Shaping a minibinder for an HxlR family regulator

The site on this HxlR family transcriptional regulator from Devosiaceae posed a problem of mixed chemistry. Aliphatic and aromatic side chains lay among charged ones, and a binder had to cover the greasy surface without leaving polar groups stranded. The starting point was a 68-residue minibinder of two helices joined by a loop.

Target sequence: MNTDALRHSNVLPGAVHDRANCPVDTAISVIAGKWKLLLLRPLYLHGPLRYNALLRLASPIAAKELTRNLHELEYAGLVKRRPQDDTNSDAYELTELGKTLEQTFRALGEFGTTYLRSRRAT

Starting binder: SPDERLIRKLEKFIRDIEEMQEATEKLLAESPGDDELRKNLRETLEFLEAFKGGLEAMLAEARARAAQ

All structures and changes in binding described here were computed from modelled interfaces, not measured. Each candidate was built on the best binder so far, the working design, and compared with it. Mutations always refer to the binder.

The first candidate combined Asn40Glu, Leu41Val, Phe47Tyr and Met58Ile, all in the second helix. The original residues, respectively, hydrogen-bonded to the backbone of target Leu57, lay on target Ser59, covered target Leu37 and Arg41, and met target Leu108. The complex showed impaired binding in the prediction. Glu40 exchanged the backbone bond for a salt bridge to target Arg41, and Val41 lost contact. These losses may have outweighed the added reach of Tyr47 to target Arg106 and Ile58 to target Val24.

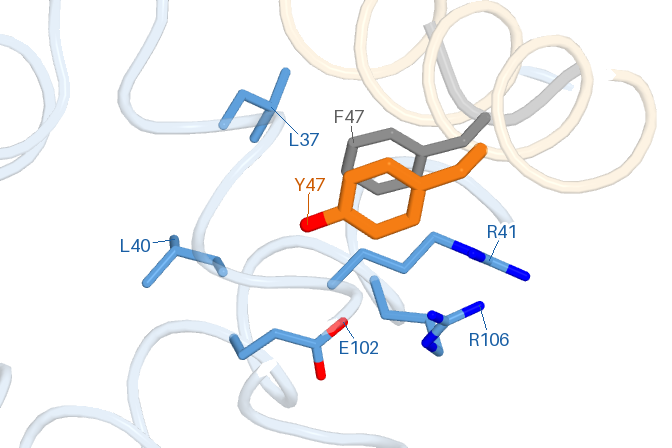
Phe47Tyr with target Leu37, Arg41 and Arg106; in the close-ups the old side chain is gray, the new one orange and the target's residues blue. These views use one predicted model apiece and draw its polar contacts as dashes; a bond that most other predictions lack is treated as absent in the text.

Leu48Tyr and Ala57Leu came next, replacing a leucine on target Leu38 and an alanine against target Phe111 and Tyr115. This variant was predicted to bind worse. Leu57 added target Gly112, but Tyr48 only grazed its surroundings, and binder Leu27 and Leu41 came away from target Pro60 and Ser59. The extra bulk may have shifted the helices.

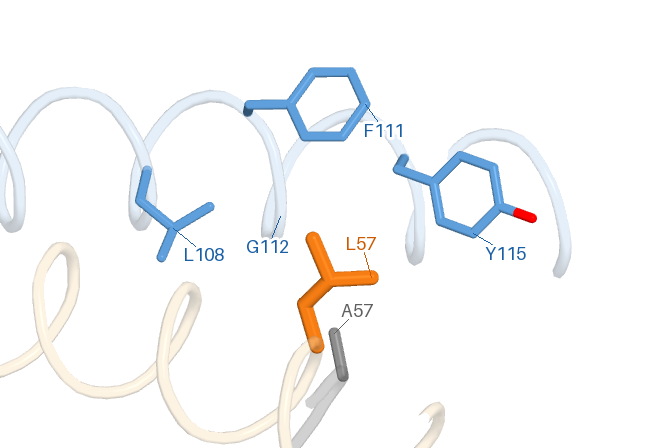
Ala57Leu with target Phe111, Gly112 and Tyr115.

The binder was then changed by Arg5Tyr, Lys9Gln and Ala57Pro. In the first helix, Arg5 had brushed target Asp25, while Lys9 formed a salt bridge with it and a hydrogen bond to target Ser29. What followed was a large predicted impairment. Tyr5 bonded to target Arg19, but Gln9 kept neither of the lysine's polar links. Pro57 retained the alanine's aromatic neighbours, though a proline probably strained the helix.

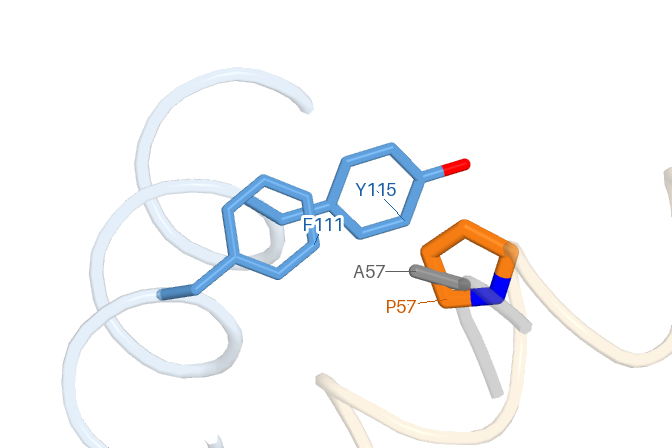
Ala57Pro with target Phe111 and Tyr115.

Leu37Phe and Glu61Gln altered opposite ends of the second helix, where binder Leu37 scarcely reached target Ser59 and Glu61 had no steady partner. The pair improved predicted affinity and entered the working design. Phe37 rested against target Arg56 and Ser59, whereas Gln61 just skimmed target Tyr115. An aromatic ring suits the flat face of an arginine, which made Phe37 the likelier contributor, although it was not tested alone.

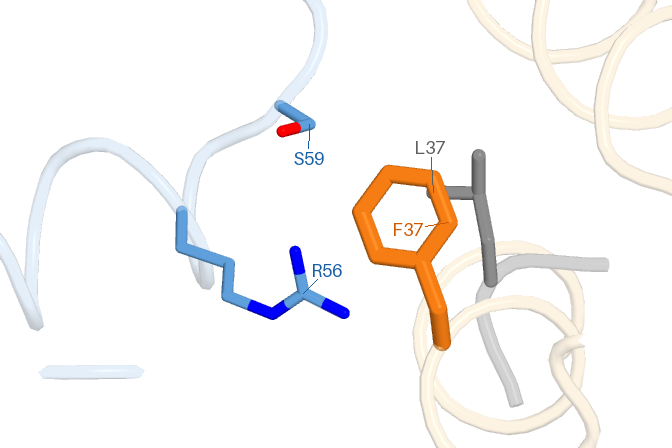
Leu37Phe with target Arg56 and Ser59.

Leu41Tyr replaced the leucine on target Ser59, and Gln61Glu reversed the recent change beside target Tyr115. Here the mutations lowered computed binding. Tyr41 made only glancing contact, Glu61 made no steady one, and binder Phe37 lost target Ser59. Like valine earlier, tyrosine seemed to fit this spot less well than leucine.

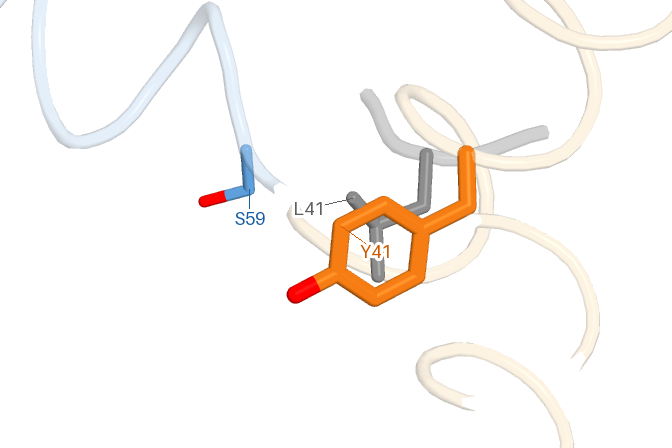
Leu41Tyr with target Ser59.

Another candidate carried Leu48Pro, Ala50Phe and Glu56Tyr. Leu48 had covered target Leu37 and Leu38, Ala50 sat lightly by target Gly109 and Thr113, and Glu56 leaned on target Leu116. Predicted affinity went down sharply. Phe50 found target Arg106 and Glu110, but Pro48 and Tyr56 hardly touched the target, and binder Asn40 lost its backbone bond. A mid-helix proline, removing both packing and an amide hydrogen, was the obvious suspect.

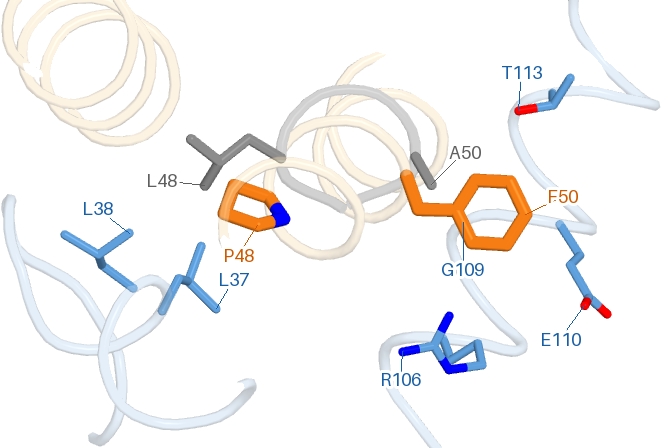
Ala50Phe and Leu48Pro with target Leu37, Leu38, Arg106 and Glu110.

Leu10Tyr, Phe13Leu and Ala50Val were tried together. Leu10 had grazed target Ile28, Phe13 spanned target Ile28, Ile31, Ala32 and Leu37, and Ala50 lay near target Gly109. The modelled complex showed weaker binding. Tyr10 and Val50 settled onto target Ile28 and Gly109, respectively, but Leu13 gave up nearly all the ring's contacts. That broad hydrophobic patch apparently needed the larger side chain.

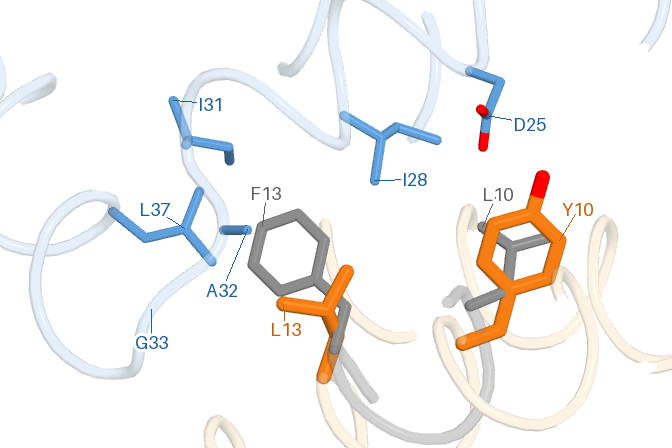
Phe13Leu and Leu10Tyr with target Ile28, Ile31, Ala32 and Leu37.

Arg5Tyr reappeared with Asn40Asp, Gly53Gln and Glu56Phe. In the working design, Arg5 paired with target Asp25 and bonded to the backbone of target Ala20, Asn40 held the backbone of target Leu57, and Gly53 and Glu56 adjoined target Leu116. The variant was predicted to bind far worse. Gln53 took over the packing on target Leu116 from position 56, and Tyr5 merely lay against the aspartate. Asp40 lost the backbone bond, plausibly because a carboxylate has no hydrogen to donate.

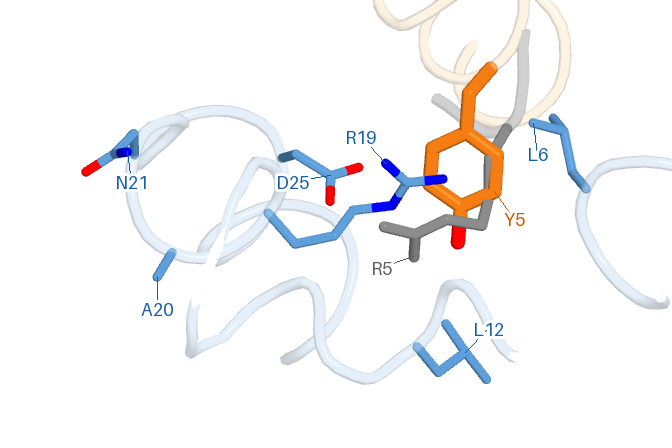
Arg5Tyr with target Arg19, Ala20 and Asp25.

The next mutations were Asp16Tyr, Asp34Lys and Leu55Glu. Asp16 had lain against target Gly33 and Lys34, Asp34 in the binder's loop paired with target Arg56, and Leu55 had no steady contact. The computed result was severe impairment, with no reliable docked arrangement from which to read new contacts. Removing acids beside basic target residues, and reversing one charge, could have been responsible.

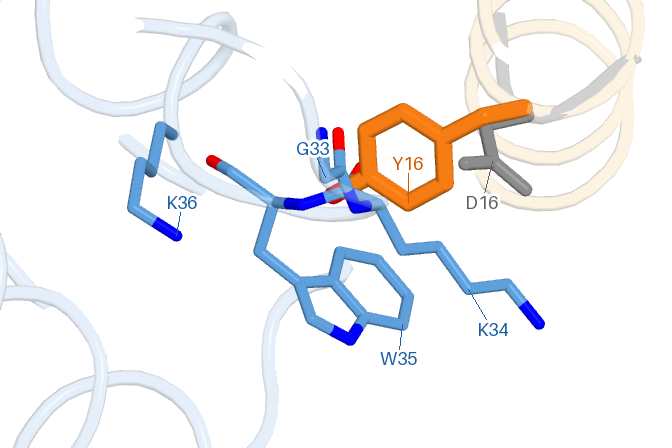
Asp16Tyr, laid onto the earlier design's pose, with target Gly33 and Lys34.

Met20Glu, Leu27Val and Asn40Tyr followed. Met20 had nestled among target Lys34, Trp35, Leu37 and Leu38, Leu27 rested on target Pro60, and Asn40 bonded to target Leu57. The set strengthened predicted affinity and was carried forward. Glu20 kept most of the methionine's packing and added a hydrogen bond to the backbone of target Trp35, while Val27 stayed on the proline. Tyr40 both bonded to the backbone of target Leu57 and packed against that residue, and binder Thr44 gained a bond to target Arg41. Combining packing with hydrogen bonding probably helped, though no single mutation could be credited.

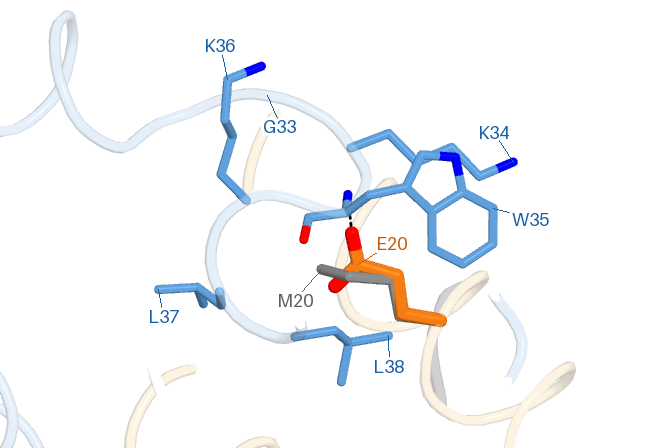
Met20Glu with target Lys34, Trp35, Leu37 and Leu38.

Ile7Ala, Ala50Ser, Phe51Ile and Met58Leu were then introduced. Ile7 had no steady contact, Ala50 skirted target Gly109, Phe51 covered target Ile31, Leu37, Phe105 and Leu108, and Met58 touched target Ile28 and Leu108. Here the changes raised modelled binding, and all joined the working design. Ala7 and Ser50 did little at the interface. Ile51 kept the ring's partners except Ile31, Leu58 traded target Ile28 for Phe111, and binder Leu55 now reached target Leu108. The aliphatic side chains may have let the second helix seat more snugly.

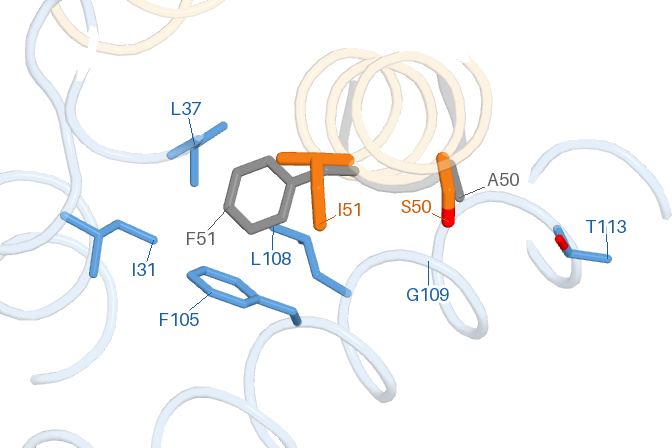
Phe51Ile and Ala50Ser with target Leu37, Phe105, Leu108 and Gly109.

Asp16Leu, Glu36Asp and Ile51Val made up another candidate. Asp16 had hydrogen-bonded to the backbone of target Lys34, Glu36 had no steady partner, and Ile51 sat among target Leu37, Phe105 and Leu108. Predicted affinity fell steeply. Asp36 remained unengaged, Leu16 packed but could not make the bond, and Val51 no longer reached target Leu108. Either loss could have mattered, and valine was probably too short here.

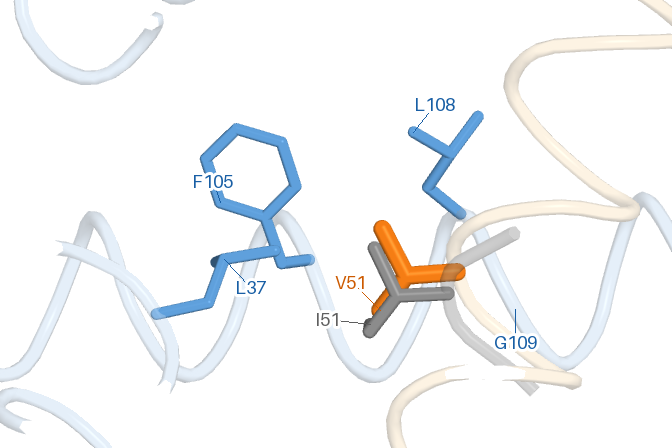
Ile51Val with target Leu37, Phe105 and Leu108.

Asp34Met, Tyr40Asp, Ala57Phe and Leu58Ile replaced the residues engaging, in order, target Arg56, Leu57, the Phe111 and Tyr115 pair, and Leu108 with Phe111. The complex showed greatly impaired binding in the model. Met34 lost the salt bridge, Ile58 lost target Phe111, and Phe57 found no new partners. Asp40 left target Leu57 for Arg41, as glutamate had, again suggesting that this ion pair was a poor substitute for the backbone bond.

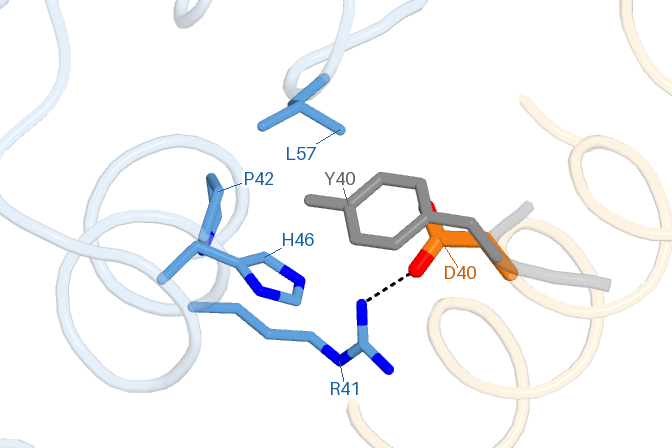
Tyr40Asp with target Arg41 and Leu57.

Pro2Gln, Phe37Trp and Glu43Asp changed residues that lay on target Arg19, lay on target Arg56 and grazed target Arg41, respectively. This variant was expected to bind about as well, and was not adopted. Gln2 moved to target Ala20, Asp43 remained marginal, and Trp37 spread over target Arg56, Leu57 and Ser59. The larger ring seemed tolerated, but the wider contact brought no net gain in this combination.

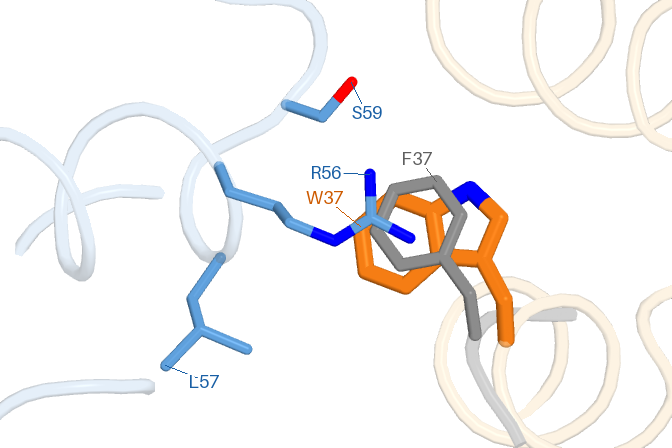
Phe37Trp with target Arg56, Leu57 and Ser59.

The first helix was changed by Arg5Trp, Asp16Gln and Ile17Val. Arg5 now only brushed target Ala20, Asp16 held the backbone of target Lys34, and Ile17 packed against target Leu37. A large drop in predicted binding followed. Trp5 lay on target Asp25, Gln16 bonded to the backbone of target Ala32 instead, and Val17 barely reached the leucine. Neighbouring contacts also disappeared, suggesting that the helix had loosened.

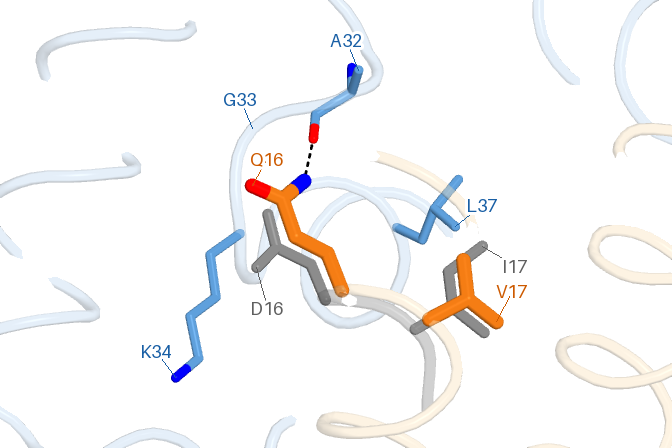
Asp16Gln and Ile17Val with target Ala32, Lys34 and Leu37.

Asp16Gly, Ala60Ile and Arg65His replaced the aspartate at target Lys34, an alanine against target Tyr115 and an arginine near the like charge of target Arg19. Together they markedly weakened computed affinity. His65 removed that apparent repulsion, but Gly16 made no steady contact and Ile60 only skimmed the tyrosine. Losing the aspartate's bond, and placing a flexible glycine within a helix, probably outweighed any relief.

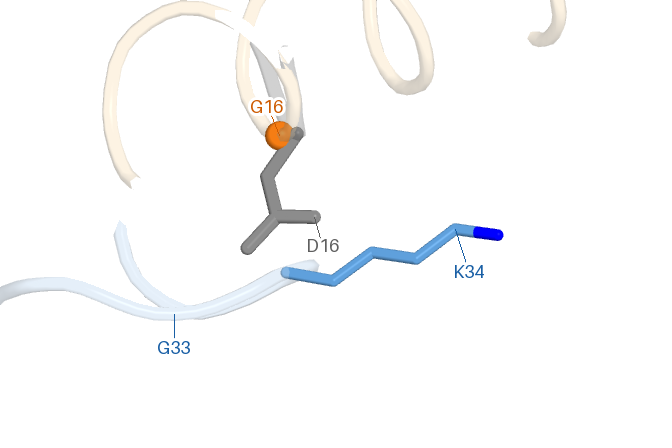
Asp16Gly with target Gly33 and Lys34.

The best design overall was therefore the one completed by Ile7Ala, Ala50Ser, Phe51Ile and Met58Leu, which also retained Leu37Phe, Glu61Gln, Met20Glu, Leu27Val and Asn40Tyr. It was predicted to bind far better than the starting binder, with a confidently modelled interface.

Final binder: SPDERLARKLEKFIRDIEEEQEATEKVLAESPGDDEFRKYLRETLEFLESIKGGLEALLAQARARAAQ

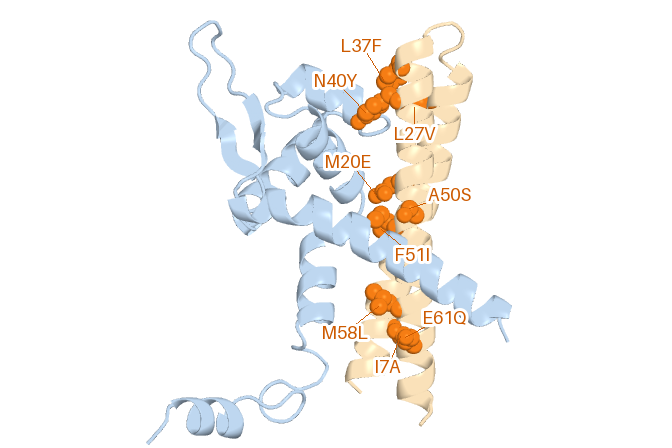
The whole final complex, with the target pale blue, the binder pale orange and side chains that differ from the start as orange spheres.

Since mutations always came in groups, preferences at single positions remained inferences. The predictions favored a hydrophobic centre, with binder Phe13, Ile17, Phe47, Leu48, Ile51 and Leu58 covering the surface around target Ile31, Leu37, Leu38, Phe105, Leu108 and Phe111. Around it they favored well-placed polar groups: binder Lys9 at target Asp25, Asp16 and Glu20 at the backbone of target Lys34 and Trp35, and Asp34 at target Arg56. They also favored an aromatic ring at binder position 37, leucine at 41, a tyrosine at 40 able to both pack and hydrogen-bond, and small residues at 50, 57 and 60.

The predictions argued against helical prolines, acids at binder position 40, aromatics at 5, and shorter side chains at 13 and 17 or valine at 51. Most consistently, they favored keeping binder Asp16, since every candidate that replaced it was predicted to bind far worse.